An antibody Fv against a four-helix bundle protein

The target is a four-helix bundle protein from Ignavibacteriota, possibly one domain of a larger chain. Its site combines helical surface with adjoining loops, mixing nonpolar side chains, acidic groups and exposed backbone.

Target sequence: MSNPSNLRVYNTAGEIADEIALLVRNWPEFDQRSMGMQIIRAADSIGNNISEGYGRLSTGERMQFFFYADSSLQEVRNKVKRSVNRGLVDPVWAKEFDQRLLQLSISIIEFCWSIIERDTTYKGPYRERIQKRMWWRNKRSSTSSPD

Starting antibody: VH: EVQLVESGGGLIQPGGSLRLSCVVSGFTIRSYHMSWIRQAPGKGLEWVSVILIGGYTLYADSVKGRFTISRDSSQNTLYLQMNSLRAEDTAVYYCARARTRSAAWGQGTLVTVSS VL: DIQMTQSPSPLSASVGDRVTITCQASQDVNRFLNWYQQKPGKAPKLLIHDAKKLAAGVPSRFSGSGSGTDFTFTISSLQPEDIATYYCQQYLSAPYTFGGGTKVEIK

Modelled complex:
């Protein structure tokens, strides 16, 4: 399997996962074994799915794994919110961390778009899904600085 | 045993600079959010700054642009660089492991800013 | 910024009295509120976190209640060693503002 160590989204996913692991290490044992195991597994899955998609040749398979990465990312976002409600993490950290997760999600979709844009023969369902996500990104940009 | 030991306080003239240090033991500084809190003589507690586990920093408005929080994970030490000091910065400065269930504070170091 | 207003300040009471301190936030801070005890010449000590949860090793005579904007800290039976200044602090958002403090004295 190819190592995507030069890929910014992969490295960012790894940094996010490592930060989660540092936090969970200091949780009470019950929470480490429940929420902690789940959030670490979800966080590690982001990079694992990016790596899997990077190693595929078919555009459809690549998109599938990158969307799995984004799904894992959304799970992390949800579990961070629950961790705040359970008093396990600082709410100011959680807000800042969520912004980093959102930015990574955007970067994953932009990466997907660059691949699909270059593969004009791809006819699978991810083209429309990615175009919709890019339309929303571009809509927000047009209110401040269209590029 | 968790310990936080501040140092670097002293008497300084207005406009001067000081760097406070806080050496921690019993835990890894990199794994916690770390804060500086100060208390002017005879007054209440005032939050100064925090460095979050990921490295993001936040400051009280009264110190923004003059103070810089940082850490050195290899030395297990938190720093506060204080520039352009003013008389109203006179206080005992506490290093603290921030706010979740296991808060821990040092004993403080006194900074006096006086002509 | 979220202002935290404590009352009363100061407070005099007798050993054995029930002591109640209130803290009001200028905005909804949910349950993200701590209570600290500071004895003269000492660093503050965390007593209550998440508005009502006792920190490890804190005697059960201390309690906290409330959410949103109105919070109460209670000492059920004041002991001589409880002479201190008590602070609330919100930690929902920076700046992590403290209340002005309530000095508890024995009369």
């Amino acid at each position: 399997m190819s190592n995507p160590s030069n890929l910014r989204v992969y490295n960012t996913a790894g940094e996010i996962a490592d930060e989660i692991a540092l936090l969970v290490r200091n949780w009470p044992e019950f929470d480490q074994r429940s929420m902690g195991m789940q959030i670490i597994r979800a966080a590690d899955s982001i990079g694992n799915n990016i790596s899997e998609g990077y190693g595929r040749l078919s555009t459809g398979e690549r998109m599938q794994f990158f969307f799995y990465a984004d799904s894992s990312l959304q799970e992390v976002r949800n579990k961070v919110k629950r961790s705040v409600n359970r008093g396990l993490v600082d709410p100011v950290w959680a807000k800042e961390f969520d912004q980093r997760l959102l930015q990574l999600s955007i970067s994953i979709i932009e990466f997907c778009w660059s691949i699909i844009e270059r593969d004009t023969t791809y006819k699978g369902p991810y083209r429309e899904r990615i175009q919709k996500r890019m339309w929303w990104r571009n809509k927000r940009s047009s209110t401040s600085s269209p590029d | 045993e968790v310990q936080l030991v501040e140092s670097g306080g002293g008497l300084i003239q207005p406009g001067g600079s000081l760097r406070l240090s806080c050496v921690v033991s019993g835990f890894t500084i990199r794994s916690y959010h770390m804060s500086w809190i100060r208390q002017a003589p005879g007054k209440g507690l005032e939050w100064v700054s925090v460095i979050l586990i990921g490295g993001y920093t936040l400051y009280a408005d009264s110190v923004k642009g003059r103070f810089t929080i940082s850490r050195d994970s290899s030395q297990n030490t938190l720093y506060l660089q204080m520039n352009s000091l003013r008389a109203e910065d006179t206080a005992v400065y506490y290093c603290a492991r921030a706010r979740t269930r296991s808060a821990a504070w040092g004993q403080g170091t006194l900074v006096t800013v006086s002509s | 910024d979220i202002q935290m207003t404590q009352s009363p300040s100061p407070l005099s009471a007798s050993v054995g009295d029930r002591v109640t301190i209130t803290c009001q936030a200028s905005q909804d801070v949910n349950r993200f509120l701590n209570w600290y005890q500071q004895k003269p010449g000492k660093a503050p000590k965390l007593l209550i976190h998440d508005a009502k949860k006792l920190a490890a090793g804190v005697p059960s005579r201390f309690s906290g209640s409330g959410s949103g904007t109105d919070f109460t800290f209670t000492i059920s039976s004041l002991q001589p060693e409880d002479i201190a200044t008590y602070y609330c602090q919100q930690y929902l958002s920076a700046p992590y503002t403290f209340g002005g403090g309530t000095k508890v004295e024995i009369k």

All structures and changes in binding described here are predictions, not measurements. Numbering runs sequentially along each chain. Antibody residues are labelled heavy or light, and unlabelled residues belong to the target.

At the outset, heavy CDR1 and CDR2 meet the target around Glu19, Leu22, Leu23, Asn26 and Trp93. Heavy CDR3 reaches Gly87 and Asp90, while the light chain covers Val84, Asn85, Pro91 and Val92. Each variant is built on, and compared with, the best design so far, called the template.

Per the model, isoleucine in place of heavy Ser31 probably impairs recognition severely. The serine hydrogen-bonds to Asn26 through its backbone, whereas the variant has no reliable docking. Isoleucine has the same backbone groups, so its branched bulk may be what disturbs the fit. Serine stays.

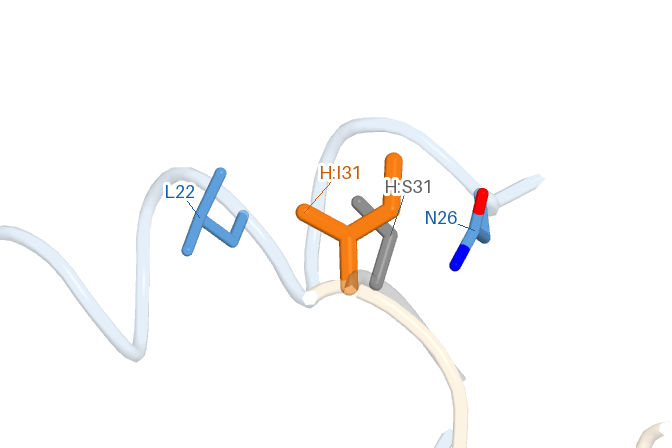
Isoleucine in place of heavy Ser31 near Leu22 and Asn26, with the old side chain gray, the new one orange and target residues blue. The close-ups each come from a single predicted structure, whose polar contacts are dashed; the discussion ignores those that don't recur across predictions.

The predicted outcome of threonine in place of heavy Leu58 is a large loss of engagement. The leucine only grazes Val92, yet with the shorter, more polar threonine the antibody cannot be placed with confidence. So slight a contact does not explain the result. The mutation is dropped.

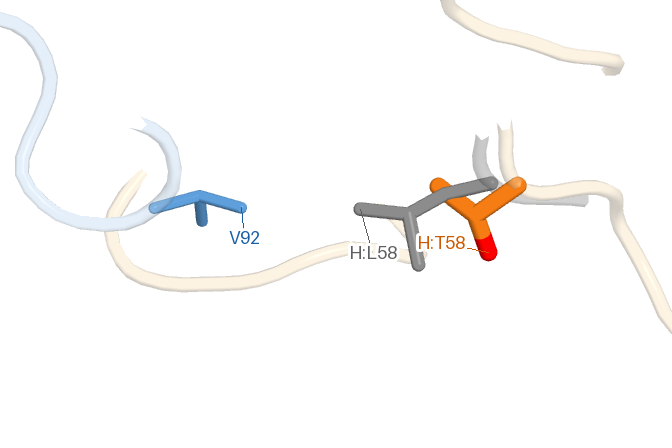
Threonine in place of heavy Leu58, with Val92.

As I read the prediction, valine in place of heavy Thr100 with serine in place of light Asn30 is a gain for binding. Neither original residue contacts the target steadily, nor does the new serine, while the valine brushes Gly87. Exchanging a hydroxyl for a methyl may suit this loop, but the contacts say little and the two mutations cannot be separated. Both enter the template.

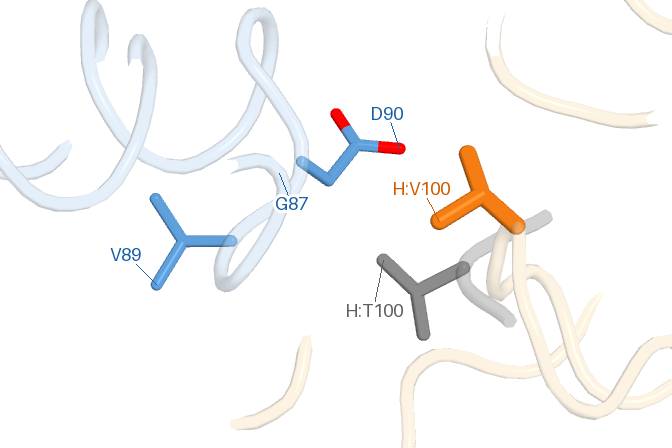
Valine in place of heavy Thr100, with Gly87, Val89 and Asp90.

Lysine in place of light Leu92 probably leaves recognition intact, according to the model. Leucine rests against Pro91, and lysine makes only glancing contact with Pro91 and Val92. Close packing here therefore seems dispensable. With nothing gained, the template keeps leucine.

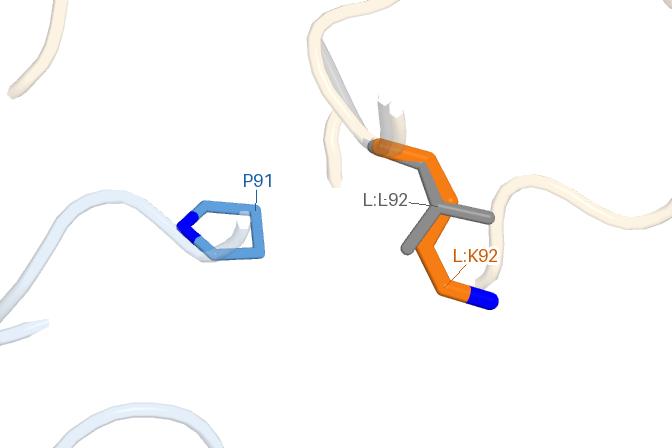
Lysine in place of light Leu92, with Pro91.

For tryptophan in place of heavy Arg30, the computed outcome is a large loss of engagement. The arginine lies against Leu22, and the variant yields no trustworthy complex. A broad, rigid ring may be unable to settle where a flexible chain can. Arginine is retained.

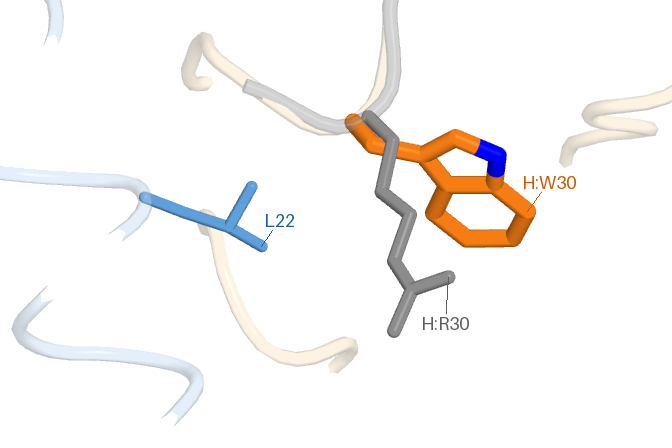
Tryptophan in place of heavy Arg30, with Leu22.

I read threonine in place of the same heavy Arg30 as a large predicted loss for binding. The contact with Leu22 again gives way to an uncertain placement. Since both a larger and a smaller residue fare badly, the position may need length with flexibility, or positive charge. The template is unchanged.

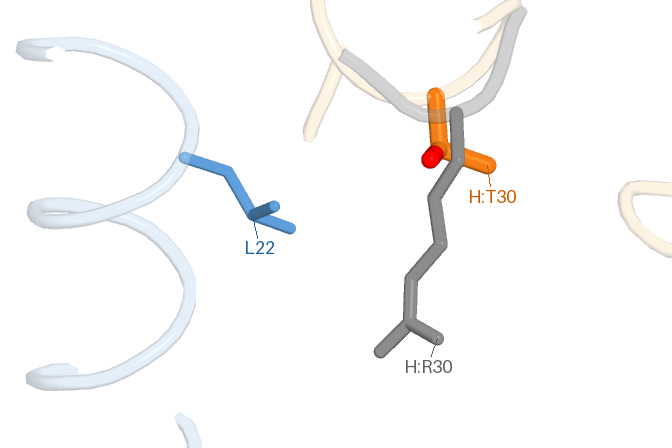
Threonine in place of heavy Arg30 beside Leu22, laid onto the template's pose.

Per the model, glutamate in place of light Arg31, methionine in place of light Phe32 and histidine in place of light Tyr96 together probably impair recognition severely. In the template, the arginine lies on Asn85 and hydrogen-bonds to the backbone of Val84 and Asn85. The phenylalanine covers Val84 and Pro91, and the tyrosine bonds to Asp90 while resting on Val92. The variant has no dependable pose. Glutamate cannot donate hydrogen bonds as arginine does, but any of the three mutations could be responsible, and none is kept.

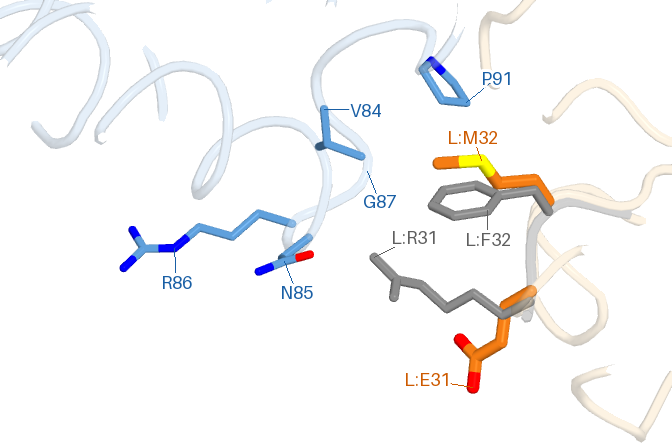
Glutamate in place of light Arg31 and methionine in place of light Phe32, laid onto the template's pose near Val84, Asn85 and Pro91.

The modelled outcome of tyrosine in place of light Phe32 is a large loss of engagement. Only a hydroxyl is added to the ring that covers Val84 and Pro91, yet no convincing docking remains. This nonpolar patch may offer the hydroxyl neither room nor a partner. Phenylalanine stays.

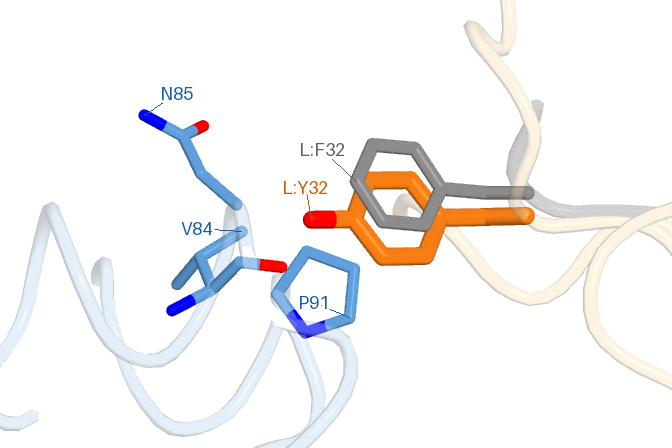
Tyrosine in place of light Phe32, laid onto the template's pose with Val84, Asn85 and Pro91.

Taken together, lysine in place of heavy Tyr32, proline in place of heavy Ile53 and isoleucine in place of heavy Arg101 look to me like a large loss for predicted binding. The tyrosine lies against Asn26 and hydrogen-bonds to it, the original isoleucine spans Glu19, Leu22, Leu23 and Trp93, and the arginine skims Pro28 and the loop from Arg86 to Leu88. The variant cannot be positioned reliably. Proline could also distort CDR2, but with all three heavy loops altered the cause is unresolved. The set is discarded.

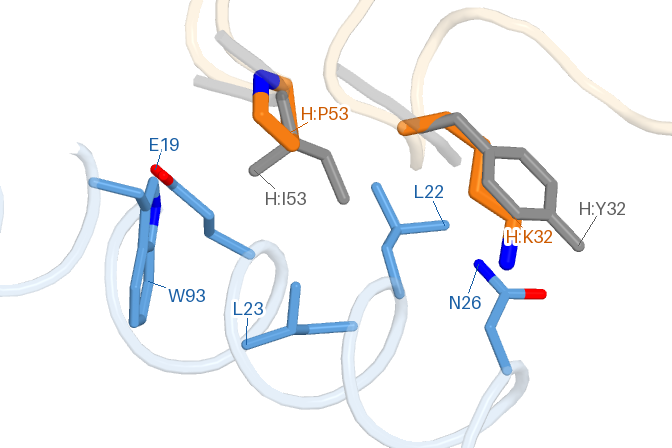
Proline in place of heavy Ile53 and lysine in place of heavy Tyr32, laid onto the template's pose near Glu19, Leu22, Leu23, Asn26 and Trp93.

Per the model, phenylalanine in place of heavy Leu52 probably enhances recognition. Leucine meets Trp93, whereas the ring reaches both Val92 and Trp93. Some packing fades elsewhere, between heavy Arg30 and Leu22, heavy His33 and Asp90, and heavy Ile53 and Glu19. Fuller coverage of the hydrophobic patch apparently outweighs this, and the variant becomes the template.

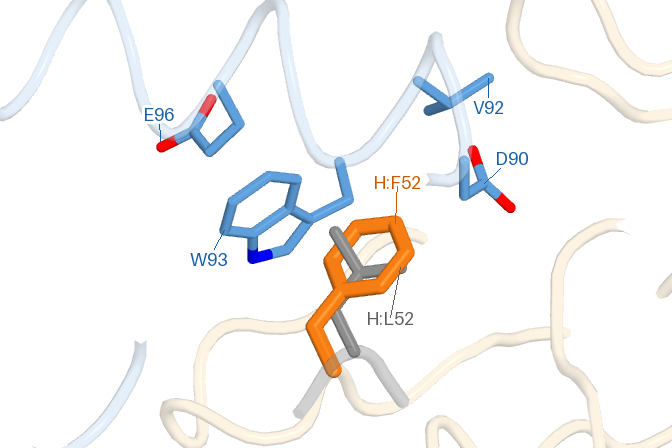
Phenylalanine in place of heavy Leu52, with Asp90, Val92, Trp93 and Glu96.

The expected outcome of alanine in place of heavy Tyr32 with glutamine in place of heavy Val100 is a large loss of engagement. Alanine gives up the tyrosine's packing against Asn26. Glutamine trades light contact with Gly87 and Val89 for a faint one with Asp90, and the antibody shifts on the target. Losing the ring may remove a brace, although the polar glutamine could equally contribute. Neither is adopted.

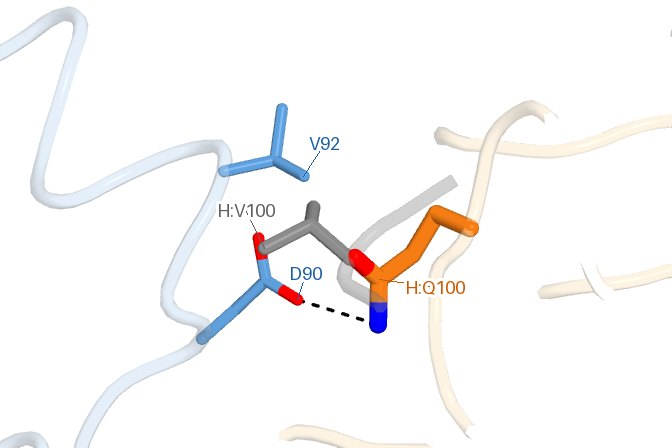
Glutamine in place of heavy Val100 near Asp90 and Val92, with the template laid onto the variant's pose.

The way I see it, valine in place of heavy Ile53, lysine in place of heavy Tyr56 and arginine in place of heavy Ala98 add up to a predicted gain for binding. Valine keeps the contacts with Leu22 and Leu23 and recovers Glu19. Lysine only grazes Glu96, on which the tyrosine rests in the template. Arginine forms a salt bridge with Asp90, where alanine has no steady contact. Nearby, heavy Val100 settles onto Gly87, and heavy Arg101 hydrogen-bonds to the backbone of Arg86 and Gly87. The charge pair is an attractive explanation, but no variant isolates it. All three mutations are carried forward.

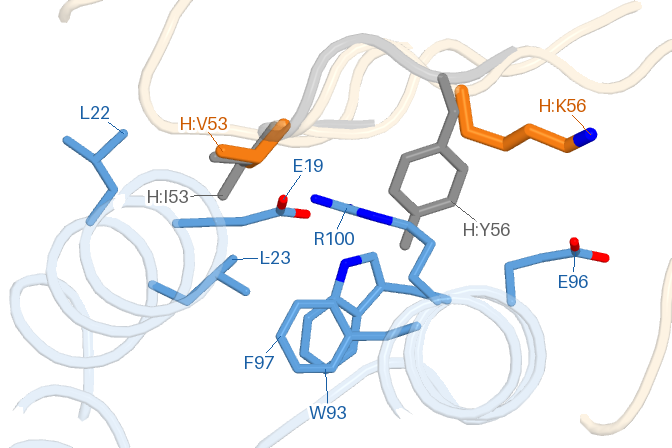
Valine in place of heavy Ile53 and lysine in place of heavy Tyr56, with Glu19, Leu22, Leu23, Trp93 and Glu96.

The model suggests that lysine in place of heavy Phe52 probably impairs recognition severely. The ring's contact with Val92 and Trp93 gives way to an unresolved complex. Leucine and phenylalanine both dock here, so the likely cost is a charge pressed against nonpolar surface. Phenylalanine remains.

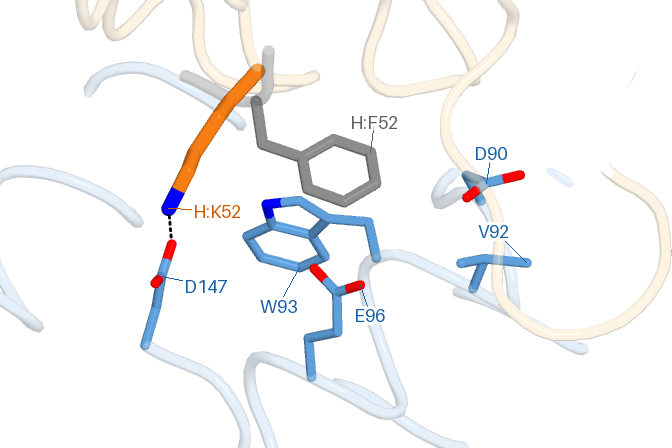
Lysine in place of heavy Phe52, with Asp90, Val92, Trp93 and Glu96.

For lysine in place of heavy Arg30, tryptophan in place of heavy Phe52 and asparagine in place of light Tyr96, the predicted outcome is a loss of engagement. Lysine brushes Leu22 just as arginine does. Tryptophan keeps Val92 and Trp93 and extends to Asp90, while heavy Leu58 comes to rest on Glu96. Asparagine, however, loses the tyrosine's hydrogen bond and packing with Asp90, and scarcely reaches Val92. That may outweigh the added contacts, though the effects are not separable. The template stands.

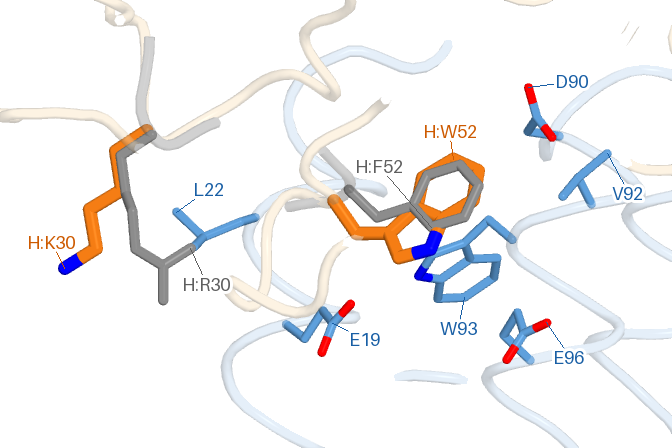
Tryptophan in place of heavy Phe52 and lysine in place of heavy Arg30, with Leu22, Asp90, Val92 and Trp93.

To my eye, glutamate in place of heavy Leu58 with proline in place of heavy Arg101 is a large computed loss for binding. The leucine lightly touches Val92 and Glu96, the arginine bonds to the backbone of Arg86 and Gly87, and the variant finds no credible placement. Glutamate might be repelled by Glu96, and proline has no hydrogen-bond donor. Either could account for the result, and both are set aside.

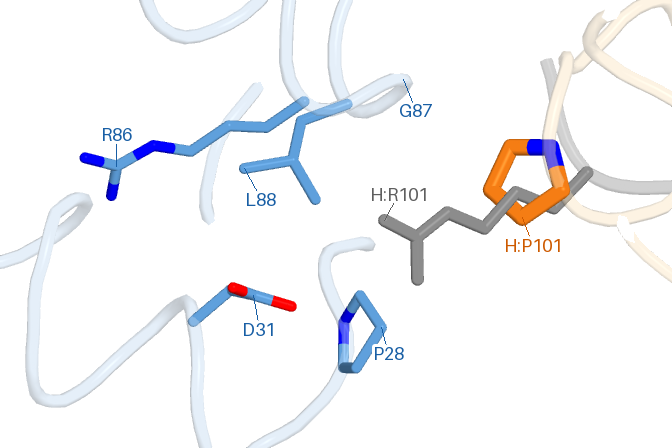
Proline in place of heavy Arg101, with Pro28, Arg86, Gly87 and Leu88.

Per the model, asparagine in place of heavy Arg98 with leucine in place of light Phe32 probably impairs recognition severely. No firm pose emerges. Neutral asparagine cannot reproduce the salt bridge with Asp90, and leucine offers Val84 and Pro91 no flat ring. Earlier templates dock with alanine at heavy position 98, which casts some suspicion on the leucine without proving it responsible. Neither mutation is kept.

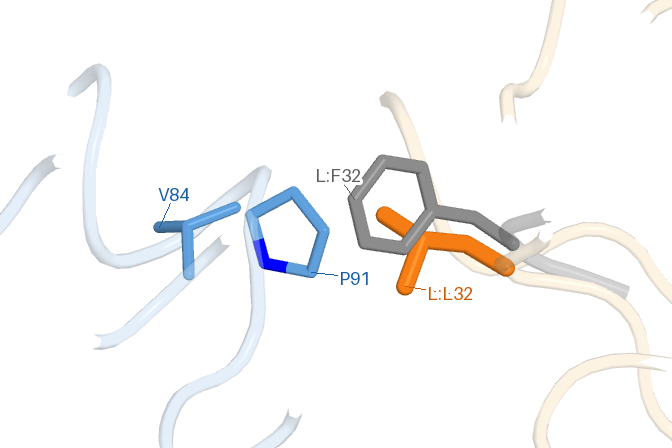
Leucine in place of light Phe32, laid onto the template's pose with Val84 and Pro91.

The best design overall carries heavy Phe52, Val53, Lys56, Arg98 and Val100, together with light Ser30. Its interface is modelled with confidence, and it is predicted to bind far better than the starting antibody.

Final antibody: VH: EVQLVESGGGLIQPGGSLRLSCVVSGFTIRSYHMSWIRQAPGKGLEWVSVIFVGGKTLYADSVKGRFTISRDSSQNTLYLQMNSLRAEDTAVYYCARRRVRSAAWGQGTLVTVSS VL: DIQMTQSPSPLSASVGDRVTITCQASQDVSRFLNWYQQKPGKAPKLLIHDAKKLAAGVPSRFSGSGSGTDFTFTISSLQPEDIATYYCQQYLSAPYTFGGGTKVEIK

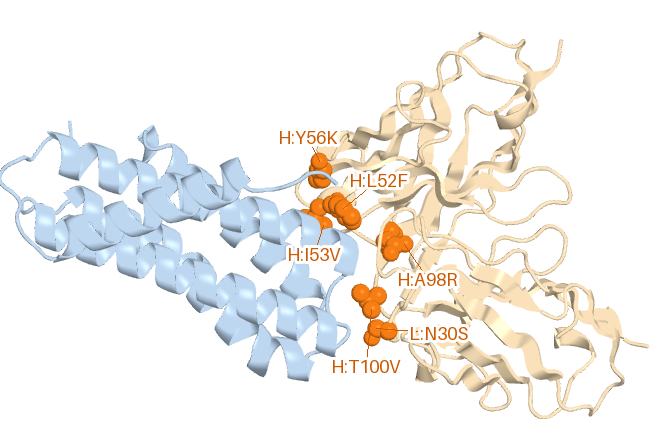
The whole final complex, with the target pale blue, the antibody pale orange and side chains that differ from the start as orange spheres.

The predictions favor fitted nonpolar side chains over the target's hydrophobic patches: phenylalanine at heavy 52 for Val92 and Trp93, valine at heavy 53 for Leu22 and Leu23, and light Phe32 and Tyr91 around Pro91. They favor hydrogen-bond donors for Asp90, supplied by heavy Arg98 and light Tyr96, and for the backbone from Asn85 to Gly87, supplied by light Arg31 and heavy Arg101, with heavy Val100 packed alongside. Asn26 is best met by a small heavy Ser31 and an aromatic heavy Tyr32. Several of these preferences rest on combined mutations and remain tentative.

The clearest things to avoid are lysine at heavy 52, an added hydroxyl at light 32 and branched bulk at heavy 31. Sparse contact does not make a position free to change. Light 92 tolerates lysine, but the predictions favor keeping leucine at heavy 58 and a long, flexible, basic residue at heavy 30.